# An antibody Fv against an Acinetobacter phosphohistidine phosphatase

A glutamine just beyond a short helix, near the end of the target chain, is the landmark of this site: the starting antibody reaches it with backbone hydrogen bonds from CDR-H3. The target is a phosphohistidine phosphatase from Acinetobacter, possibly a single domain of it. All structures and binding effects here come from calculation, and none has been measured.

Target sequence: MPNKKRLSVGDPVVYQNDLYPAYHNIGVVTEVSTNTLQVLWDKEQQPRIERLDRVRKAKANEVQAQCRIL

Starting Fv: VH: QVQLVQSGAEVKKPGASVKVSCKASGYTSNKYIMNWVRQATGQGLEWMGGMIVIVGVPGYAQKFQGRVTMTTNTAISTAYMELSSLRSEDTAVYYCVRRPLFLSDRGGDGGGEPWGQGTLVTVSS VL: QSVLTQPPSASGTPGQRVTISCSGSSSNSAGLAISWYQQLPGTAPKLLIYSNNKRPSGVPDRFSGSKSGTSASLAIGGLQSEDEADYYCAAKDDDSLISWVFGGGTRLTVL

Structure prediction before any mutation:
């Protein structure tokens, strides 16, 4: 498992591609804990707690579109 | 309407540092990036860096990495940019400017508004 | 890191339509969202266009933006003497929410 990228506060994220097929919003990491993080999702008012394995860092084209691209 | 009011003009000697403030007033959310952009006389706009205000995370242009520090004091809605080891080529007008964090925020993604009025920093011996 | 290239100058006469180009140099510039700024002499820049083609409230509809591939354009229809200014394009960059880049600017002269 070389190179799994660690998420940091301020990183843009989306849900993993195989999750939530109708939810494509981008979010920003607001807090990092051991196996969870908090994400402020676009269009939402408060951060949500997310499992670390359910999100991934957004790609450059997703940051520019501000949308998950499957 | 949000206004950005910057601190007054500064005259500095080479090797000194300058710290420019930018106070936000009016109704505002914290879902934005506060940016700093400078412009030397007769020259173009140059992005120096920005900060995601809600989490206090800065990002700097490579040219300024190691010389610039961007901070906020959220209690007084004020952002700061400090530039160290000043040289004559740092003589410029320094602007603060807000960008929305997300497309759904008012003002749209990628658009910088409002701009502060600018702060002239003159570096001379 | 993206580079945005603009012509250094443009000109037109009152009533004409003028375009100002903004070209990205990176192979991935096609995904960049472009904004445009007007800077009148002695003033701070003002947002004209965001997200390639959207106008903020208060910007006349004779200002329009478009983007095709790595190239973007600002169009100014019905050119007026008060449009004489410097115009800058800017883009959000790469995989960072924070980074930003400006074009070199275009000085528009109204003849």
């Amino acid at each position: 498992m070389p190179n799994k990228k660690r998420l940091s506060v301020g990183d843009p994220v989306v849900y993993q591609n195989d999750l939530y097929p109708a939810y494509h919003n981008i979010g920003v990491v607001t807090e990092v804990s051991t196996n969870t993080l908090q994400v402020l999702w676009d269009k939402e008012q408060q951060p949500r707690i997310e499992r670390l394995d359910r999100v991934r860092k957004a790609k450059a084209n997703e940051v520019q579109a501000q949308c998950r691209i499957l | 309407q949000v206004q950005l009011v910057q601190s007054g003009a500064e005259v500095k000697k080479p090797g000194a540092s300058v710290k420019v403030s930018c106070k936000a007033s009016g109704y505002t959310s914290n879902k934005y990036i506060m940016n700093w952009v400078r412009q030397a006389t007769g020259q173009g706009l140059e992005w120096m860096g920005g900060m995601i205000v809600i989490v206090g995370v800065p990002g700097y242009a490579q040219k300024f990495q190691g010389r610039v520090t961007m901070t906020t004091n959220t209690a007084i809605s004020t952002a700061y940019m400090e530039l160290s080891s000043l040289r004559s080529e740092d003589t410029a007008v320094y602007y603060c400017v807000r960008r929305p964090l997300f497309l759904s925020d008012r003002g749209g993604d990628g658009g910088g508004e409002p701009w502060g009025q600018g702060t002239l920093v003159t570096v001379s011996s | 890191q993206s580079v945005l290239t603009q012509p250094p100058s443009a000109s037109g006469t009152p009533g004409q339509r003028v375009t100002i180009s903004c070209s990205g140099s990176s192979s991935n510039s096609a995904g960049l969202a472009i904004s445009w700024y007007q800077q009148l002499p002695g003033t701070a820049p003002k947002l004209l266009i965001y997200s390639n083609n959207k106008r903020p409230s208060g910007v006349p509809d004779r200002f329009s933006g478009s983007k095709s591939g790595t190239s973007a354009s600002l169009a100014i229809g019905g050119l007026q003497s008060e449009d004489e200014a410097d115009y800058y394009c800017a883009a959000k960059d790469d995989d960072s929410l924070i980074s930003w880049v400006f074009g070199g600017g275009t000085r528009l002269t109204v003849l």

Numbering is sequential along each chain. Antibody residues are marked heavy or light, and unmarked residues are the target's. The parent is the best design so far.

The glutamine is Gln66, held by heavy Leu101 and Leu103. Between them, heavy Phe102 lies across Ile26, Gly27, Val28, Leu40, Trp41 and Asp42. CDR-H2 covers Val9 and Thr30, while the light chain faces Pro12 and the helix carrying Ala60 to Ala65.

## CDR-H2 and the rim around Pro12

For heavy V55P + light G31A + D94E + L97E, the predicted binding outlook is neutral. The pose shifts, and heavy Pro55 keeps Thr30 but trades Val9 for Pro47. Light Glu97 still rests against Pro12 and Val28, adding a hydrogen bond to Gln66 and a main-chain one with Gly10. Light Ala31 and Glu94 only graze the target. With contacts to Lys43 and Ala60 also lost, gains and losses may cancel.

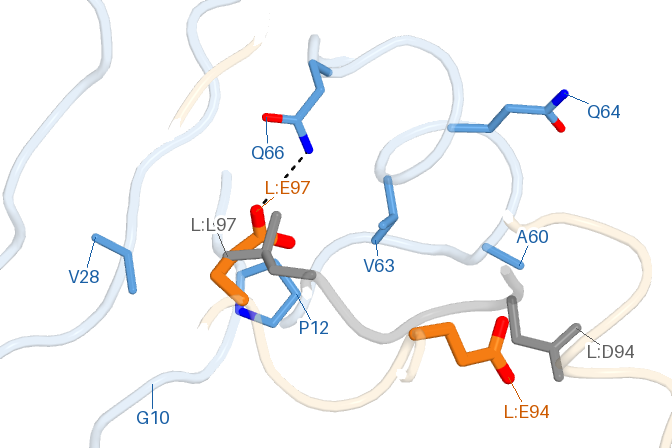
Light L97E and D94E near Gly10, Pro12, Val28 and Gln66, with old side chains gray, new ones orange and target residues blue. In every panel, a dashed line is a polar contact in that particular model; some don't hold up in repeat predictions, and the text doesn't count them.

Heavy V55T seems to leave modelled complex formation unaffected. Threonine is branched like valine and sits against the same Val9 and Thr30, so this patch apparently tolerates a hydroxyl in place of a methyl. The parent stays.

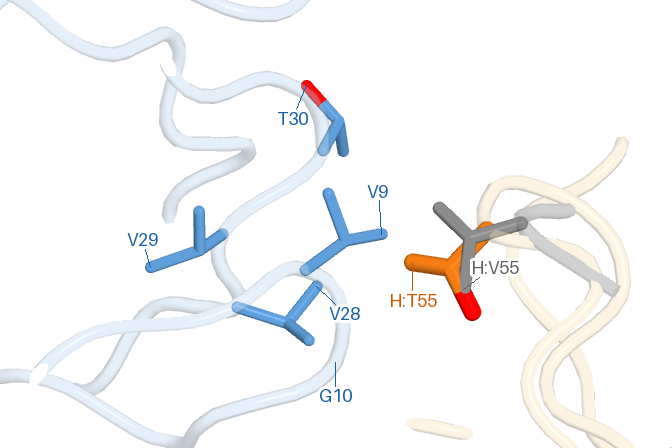
Heavy V55T beside Val9 and Thr30.

The computed affinity of heavy L101G + L103I + light G31H + L97F comes out far behind, and no reliable pose emerges. The mutations alter both residues holding Gln66 and the leucine over Pro12 and Val28. Glycine could loosen CDR-H3, or phenylalanine could crowd the surface, but the causes cannot be separated.

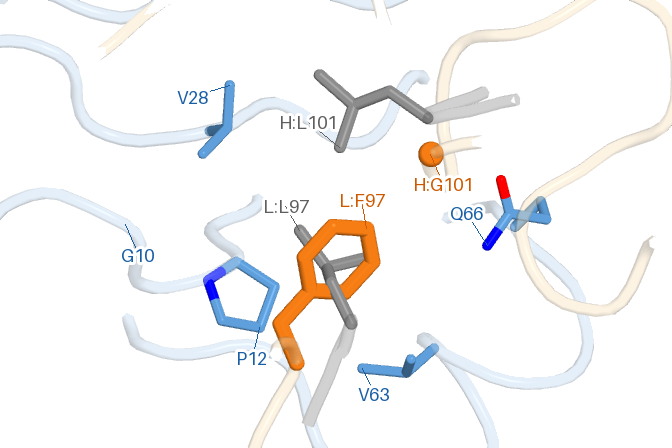
Light L97F and heavy L101G with Pro12, Val28 and Gln66.

With light G31A alone, binding holds steady in the model. Alanine brushes Gln64 just as glycine does, so the extra methyl has little to work with and is not kept.

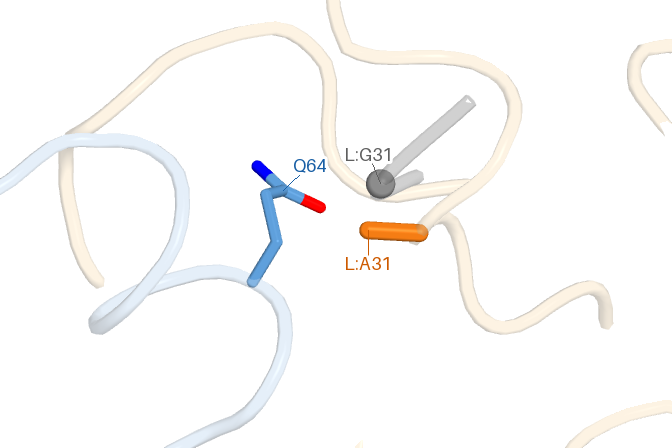
Light G31A next to Gln64.

Heavy I54F + V55L + light A33T + D94N outperforms the parent in predicted binding. Heavy Ile54 only skims Leu40, whereas Phe54 settles against Thr30, and heavy Leu55 retains Val9 and Thr30. Light Thr33 comes within reach of Gln64, light Asn94 stays peripheral, and heavy Lys31 gains a hydrogen bond to the Gln45 backbone. Fuller hydrophobic cover of the strands is a plausible explanation, though no mutation is isolated. All four carry forward.

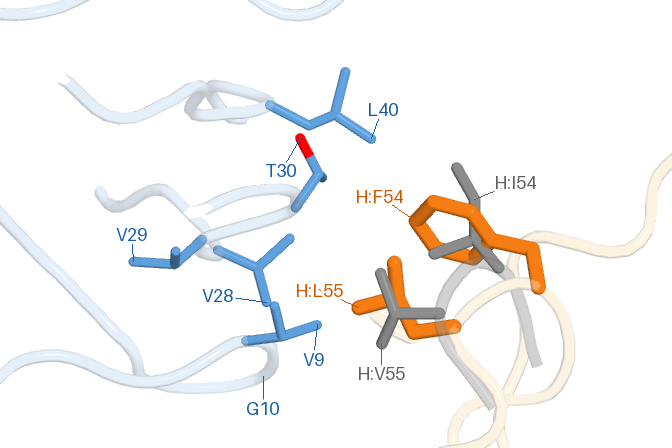
Heavy V55L and I54F over Val9, Thr30 and Leu40.

## The helix and the neighboring strands

Following light L32F, the Fv is expected to bind about as tightly as the parent. Leucine and phenylalanine both lean against Gln64, and the ring finds no new partner. Leucine stays.

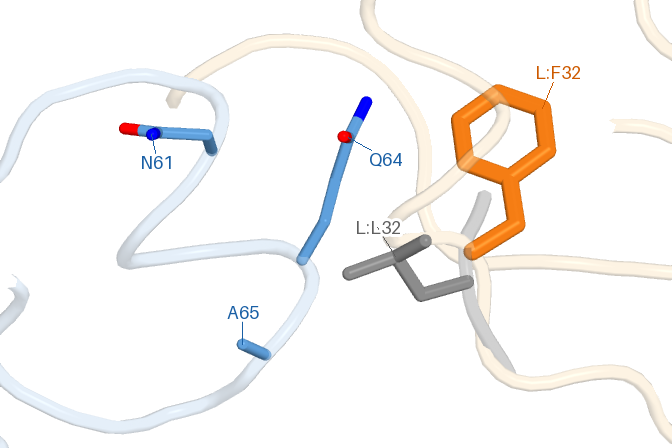
Light L32F beside Asn61, Gln64 and Ala65.

For heavy L55M + light D95E, the predicted outlook is strongly negative. Heavy Met55 leaves Val9 for Pro47 while keeping Thr30, and light Glu95 gives up Ala60 for glancing contact with Pro12 and Lys57. Heavy Phe102 loses Val28, and heavy Lys31 its hydrogen bond. Proline makes the same exchange at heavy 55 without a net penalty, so the disturbance of heavy Phe102 may matter more.

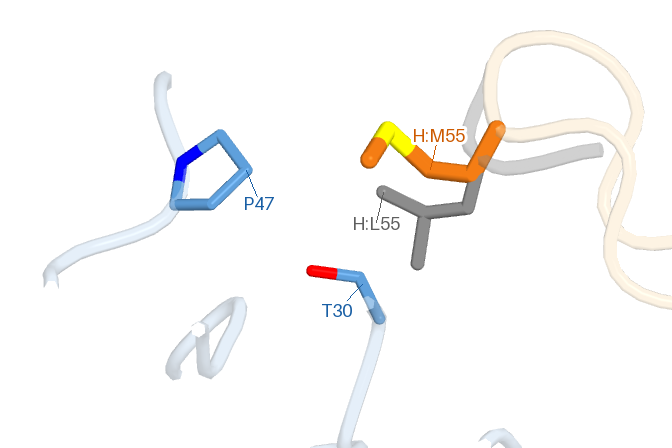
Heavy L55M near Thr30 and Pro47, with the old binder laid onto the new pose.

Heavy L101W + light K92F seems to strongly disfavor complex formation in the model, which finds no trustworthy pose. In this parent, heavy Leu101 lightly contacts Val28 and Gln66, and light Lys92 skirts Val63, Gln64 and Gln66. Two large rings so near Gln66 may not fit, although sparse contacts might have suggested spare room.

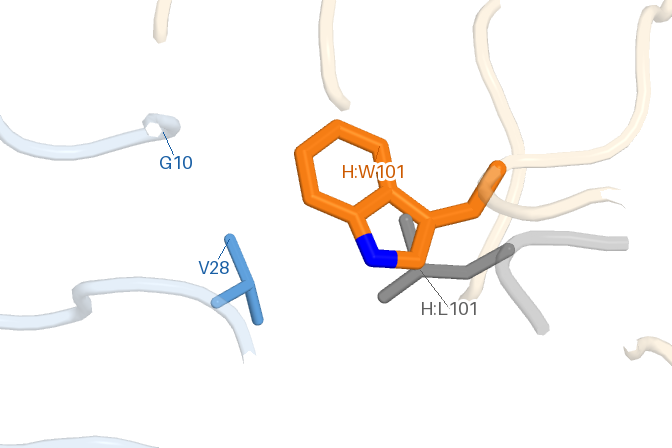
Heavy L101W with Gly10 and Val28.

## The loop from Asp42 to Gln45 and the outer edges

The predicted affinity of heavy V57T + S104E + light D95T comes out far behind the parent's. Heavy Ser104 hydrogen-bonds to Asp42 and nestles against Lys43; glutamate loses the bond and scarcely meets the lysine. A carboxylate is a poor partner for an aspartate, which may contribute. But heavy Thr57 also loosens from Val9 and light Thr95 leaves Ala60. A new bond from heavy Lys31 to the Glu44 backbone does not compensate.

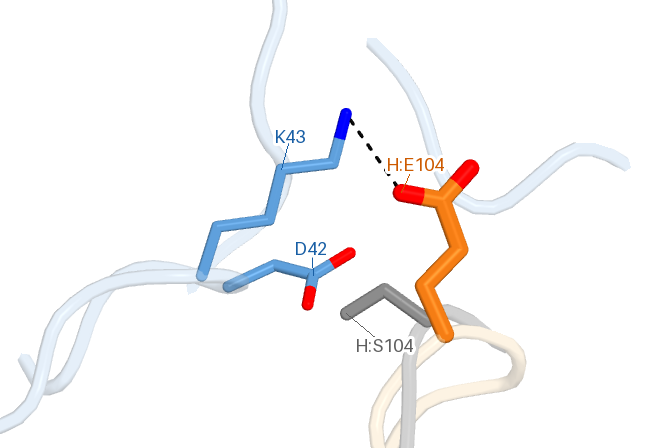
Heavy S104E facing Asp42 and Lys43.

With heavy K31N + light N94T + S96L, modelled binding drops. The long heavy Lys31 lies along Leu40 and reaches the Gln45 backbone, while asparagine makes no lasting contact. Light Thr94 and Leu96 stay as marginal to the helix as their predecessors. The lost lysine contacts are the visible difference, though not a proven cause.

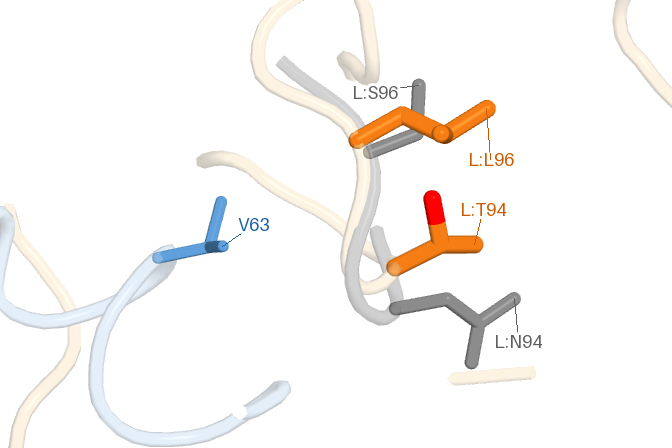
Light N94T and S96L near Val63.

Heavy K31T + L103M + light S29A + G31L matches the parent in computed binding and is not kept. Heavy Met103 preserves both the backbone bond and the side-chain contact with Gln66, and light Ala29 and Leu31 merely brush Gln64. Heavy Thr31 loses the Gln45 bond and most contact with Leu40, so the lysine looks dispensable, at least in this combination.

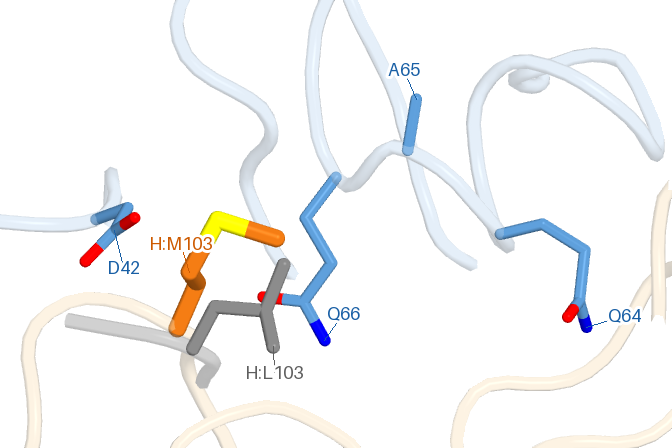
Heavy L103M among Asp42, Gln64, Ala65 and Gln66.

## Around Gln64 and Gln66

Following light N28Q + K92S, the Fv is predicted to bind more tightly, and this mutant becomes the parent. Light Gln28 just reaches Gln64, where asparagine has no steady contact. Light Ser92 keeps a faint contact with Gln64 and withdraws from Val63 and Gln66. Removing a long, charged side chain may let the helix sit more comfortably, but such slight contacts explain little.

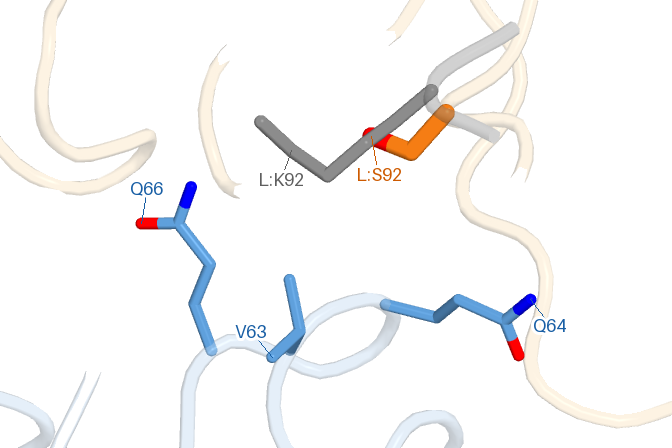
Light K92S near Val63, Gln64 and Gln66.

For heavy G112S + light L32F + D93E, the computed outlook is positive, and all three are kept. Heavy Ser112 stays clear of the target, light Phe32 rests against Gln64 as leucine does, and the longer light Glu93 begins to touch Gln64. Heavy Lys31 loses its Gln45 bond. Since light L32F alone is neutral in an earlier parent, the other mutations or the combination may be responsible; the contacts do not settle it.

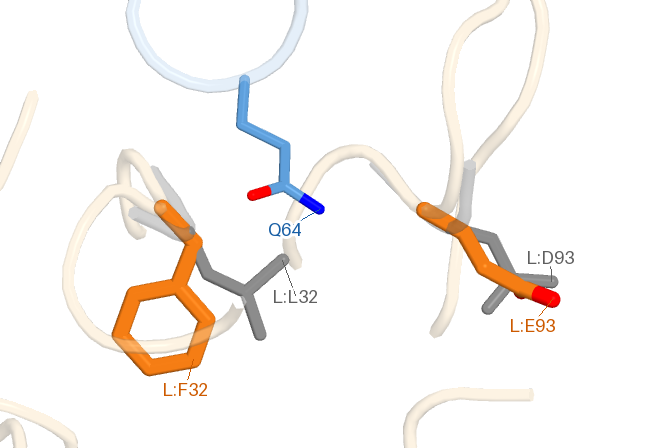
Light L32F and D93E around Gln64.

Heavy L103F seems to favor modelled complex formation, and here the credit belongs to one mutation. Phenylalanine keeps the backbone bond to Gln66 and lies against that residue, as leucine does. The new contacts are in CDR-L1: the backbones of light Ser27 and Ser29 hydrogen-bond to Gln64, and light Ser29 meets Asn61. The flat ring may steady the end of the helix and help seat it against the light chain. This is the new parent.

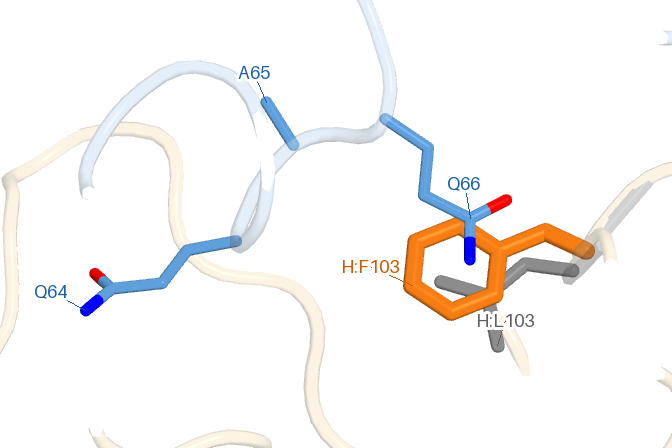
Heavy L103F beside Gln64, Ala65 and Gln66.

The predicted affinity of light Q28N + S92E comes out behind. The restored light Asn28 grazes Asn61 and Gln64, and light Glu92 grazes Gln64, so little changes locally. Farther off, heavy Phe102 loses Gly27 and Trp41, which suggests poorer seating of CDR-H3. That apparently outweighs any relief from heavy Asp105 no longer sitting close to the like-charged Asp42.

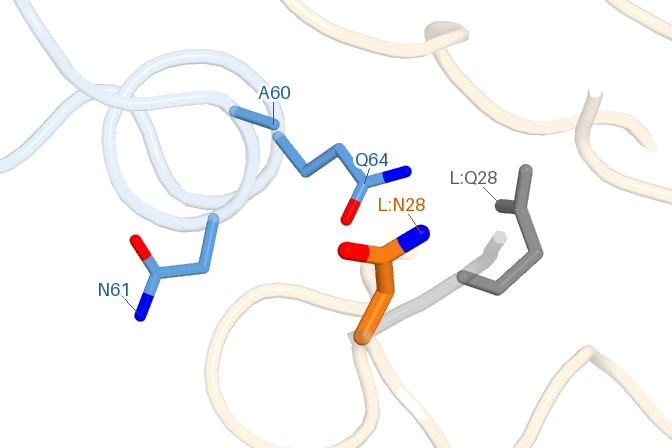
Light Q28N near Ala60, Asn61 and Gln64.

With heavy S104L + light S92T, binding drops in the model. Leucine cannot replace the serine's hydrogen bond to Asp42 and only skims Asp42, Lys43 and Gln66. Light Thr92 contacts the helix as faintly as serine. Heavy Phe102 loses Leu40, and the backbone bonds from light Ser27 and Glu93 to Gln64 disappear, although heavy Lys31 regains Gln45. Both replacements of heavy Ser104 thus accompany weaker predicted binding, but neither is tested alone.

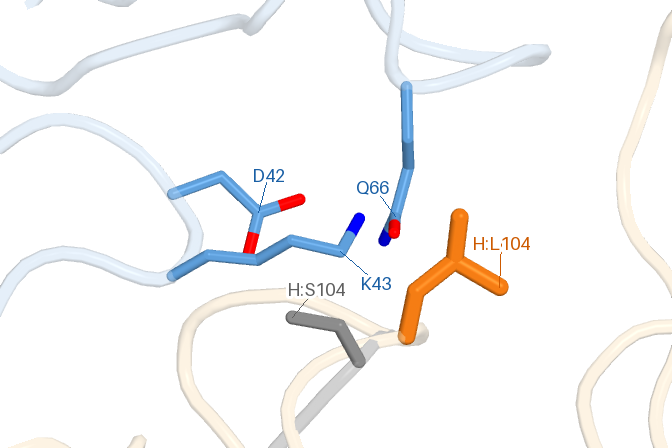
Heavy S104L with Asp42, Lys43 and Gln66.

## The whole interface

The best design carries heavy I54F + V55L + L103F + G112S and light N28Q + L32F + A33T + K92S + D93E + D94N. Its interface is modelled with confidence, and its predicted binding is far better than that of the starting Fv.

Final Fv: VH: QVQLVQSGAEVKKPGASVKVSCKASGYTSNKYIMNWVRQATGQGLEWMGGMIVFLGVPGYAQKFQGRVTMTTNTAISTAYMELSSLRSEDTAVYYCVRRPLFFSDRGGDGGSEPWGQGTLVTVSS VL: QSVLTQPPSASGTPGQRVTISCSGSSSQSAGFTISWYQQLPGTAPKLLIYSNNKRPSGVPDRFSGSKSGTSASLAIGGLQSEDEADYYCAASENDSLISWVFGGGTRLTVL

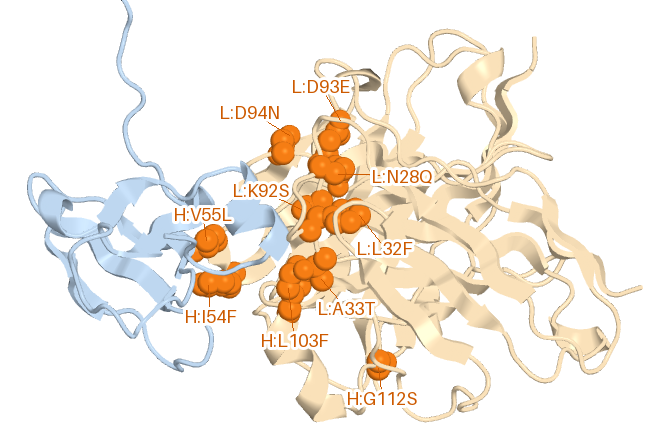
The final complex, with the target pale blue, the binder pale orange and side chains that differ from the start as orange spheres.

The predictions favor a hydrophobic center with hydrogen bonds around it. Heavy Phe102, never mutated, spans the surface around Val28 and Leu40, and several weaker mutants erode its contacts. Gln66 takes backbone bonds from heavy 101 and 103, with leucine retained at the first and phenylalanine preferred at the second. Asp42 appears to want a small hydrogen-bond donor at heavy 104.

Around Val9 and Thr30, the favored set is heavy Phe54, Leu55 and Val57, with some latitude at 55. Gln64 gathers hydrogen bonds, mostly through backbone atoms, from light Ser27, Ser29, Thr33 and Glu93. A small serine suits light 92, light Asp95 stays against Ala60, and light Leu97 covers Pro12 and Val28.

The changes to avoid, all inferred from combined mutations, are glycine or tryptophan at heavy 101, glutamate or leucine at heavy 104, larger residues at light 92, and replacements that pull light 95 off Ala60.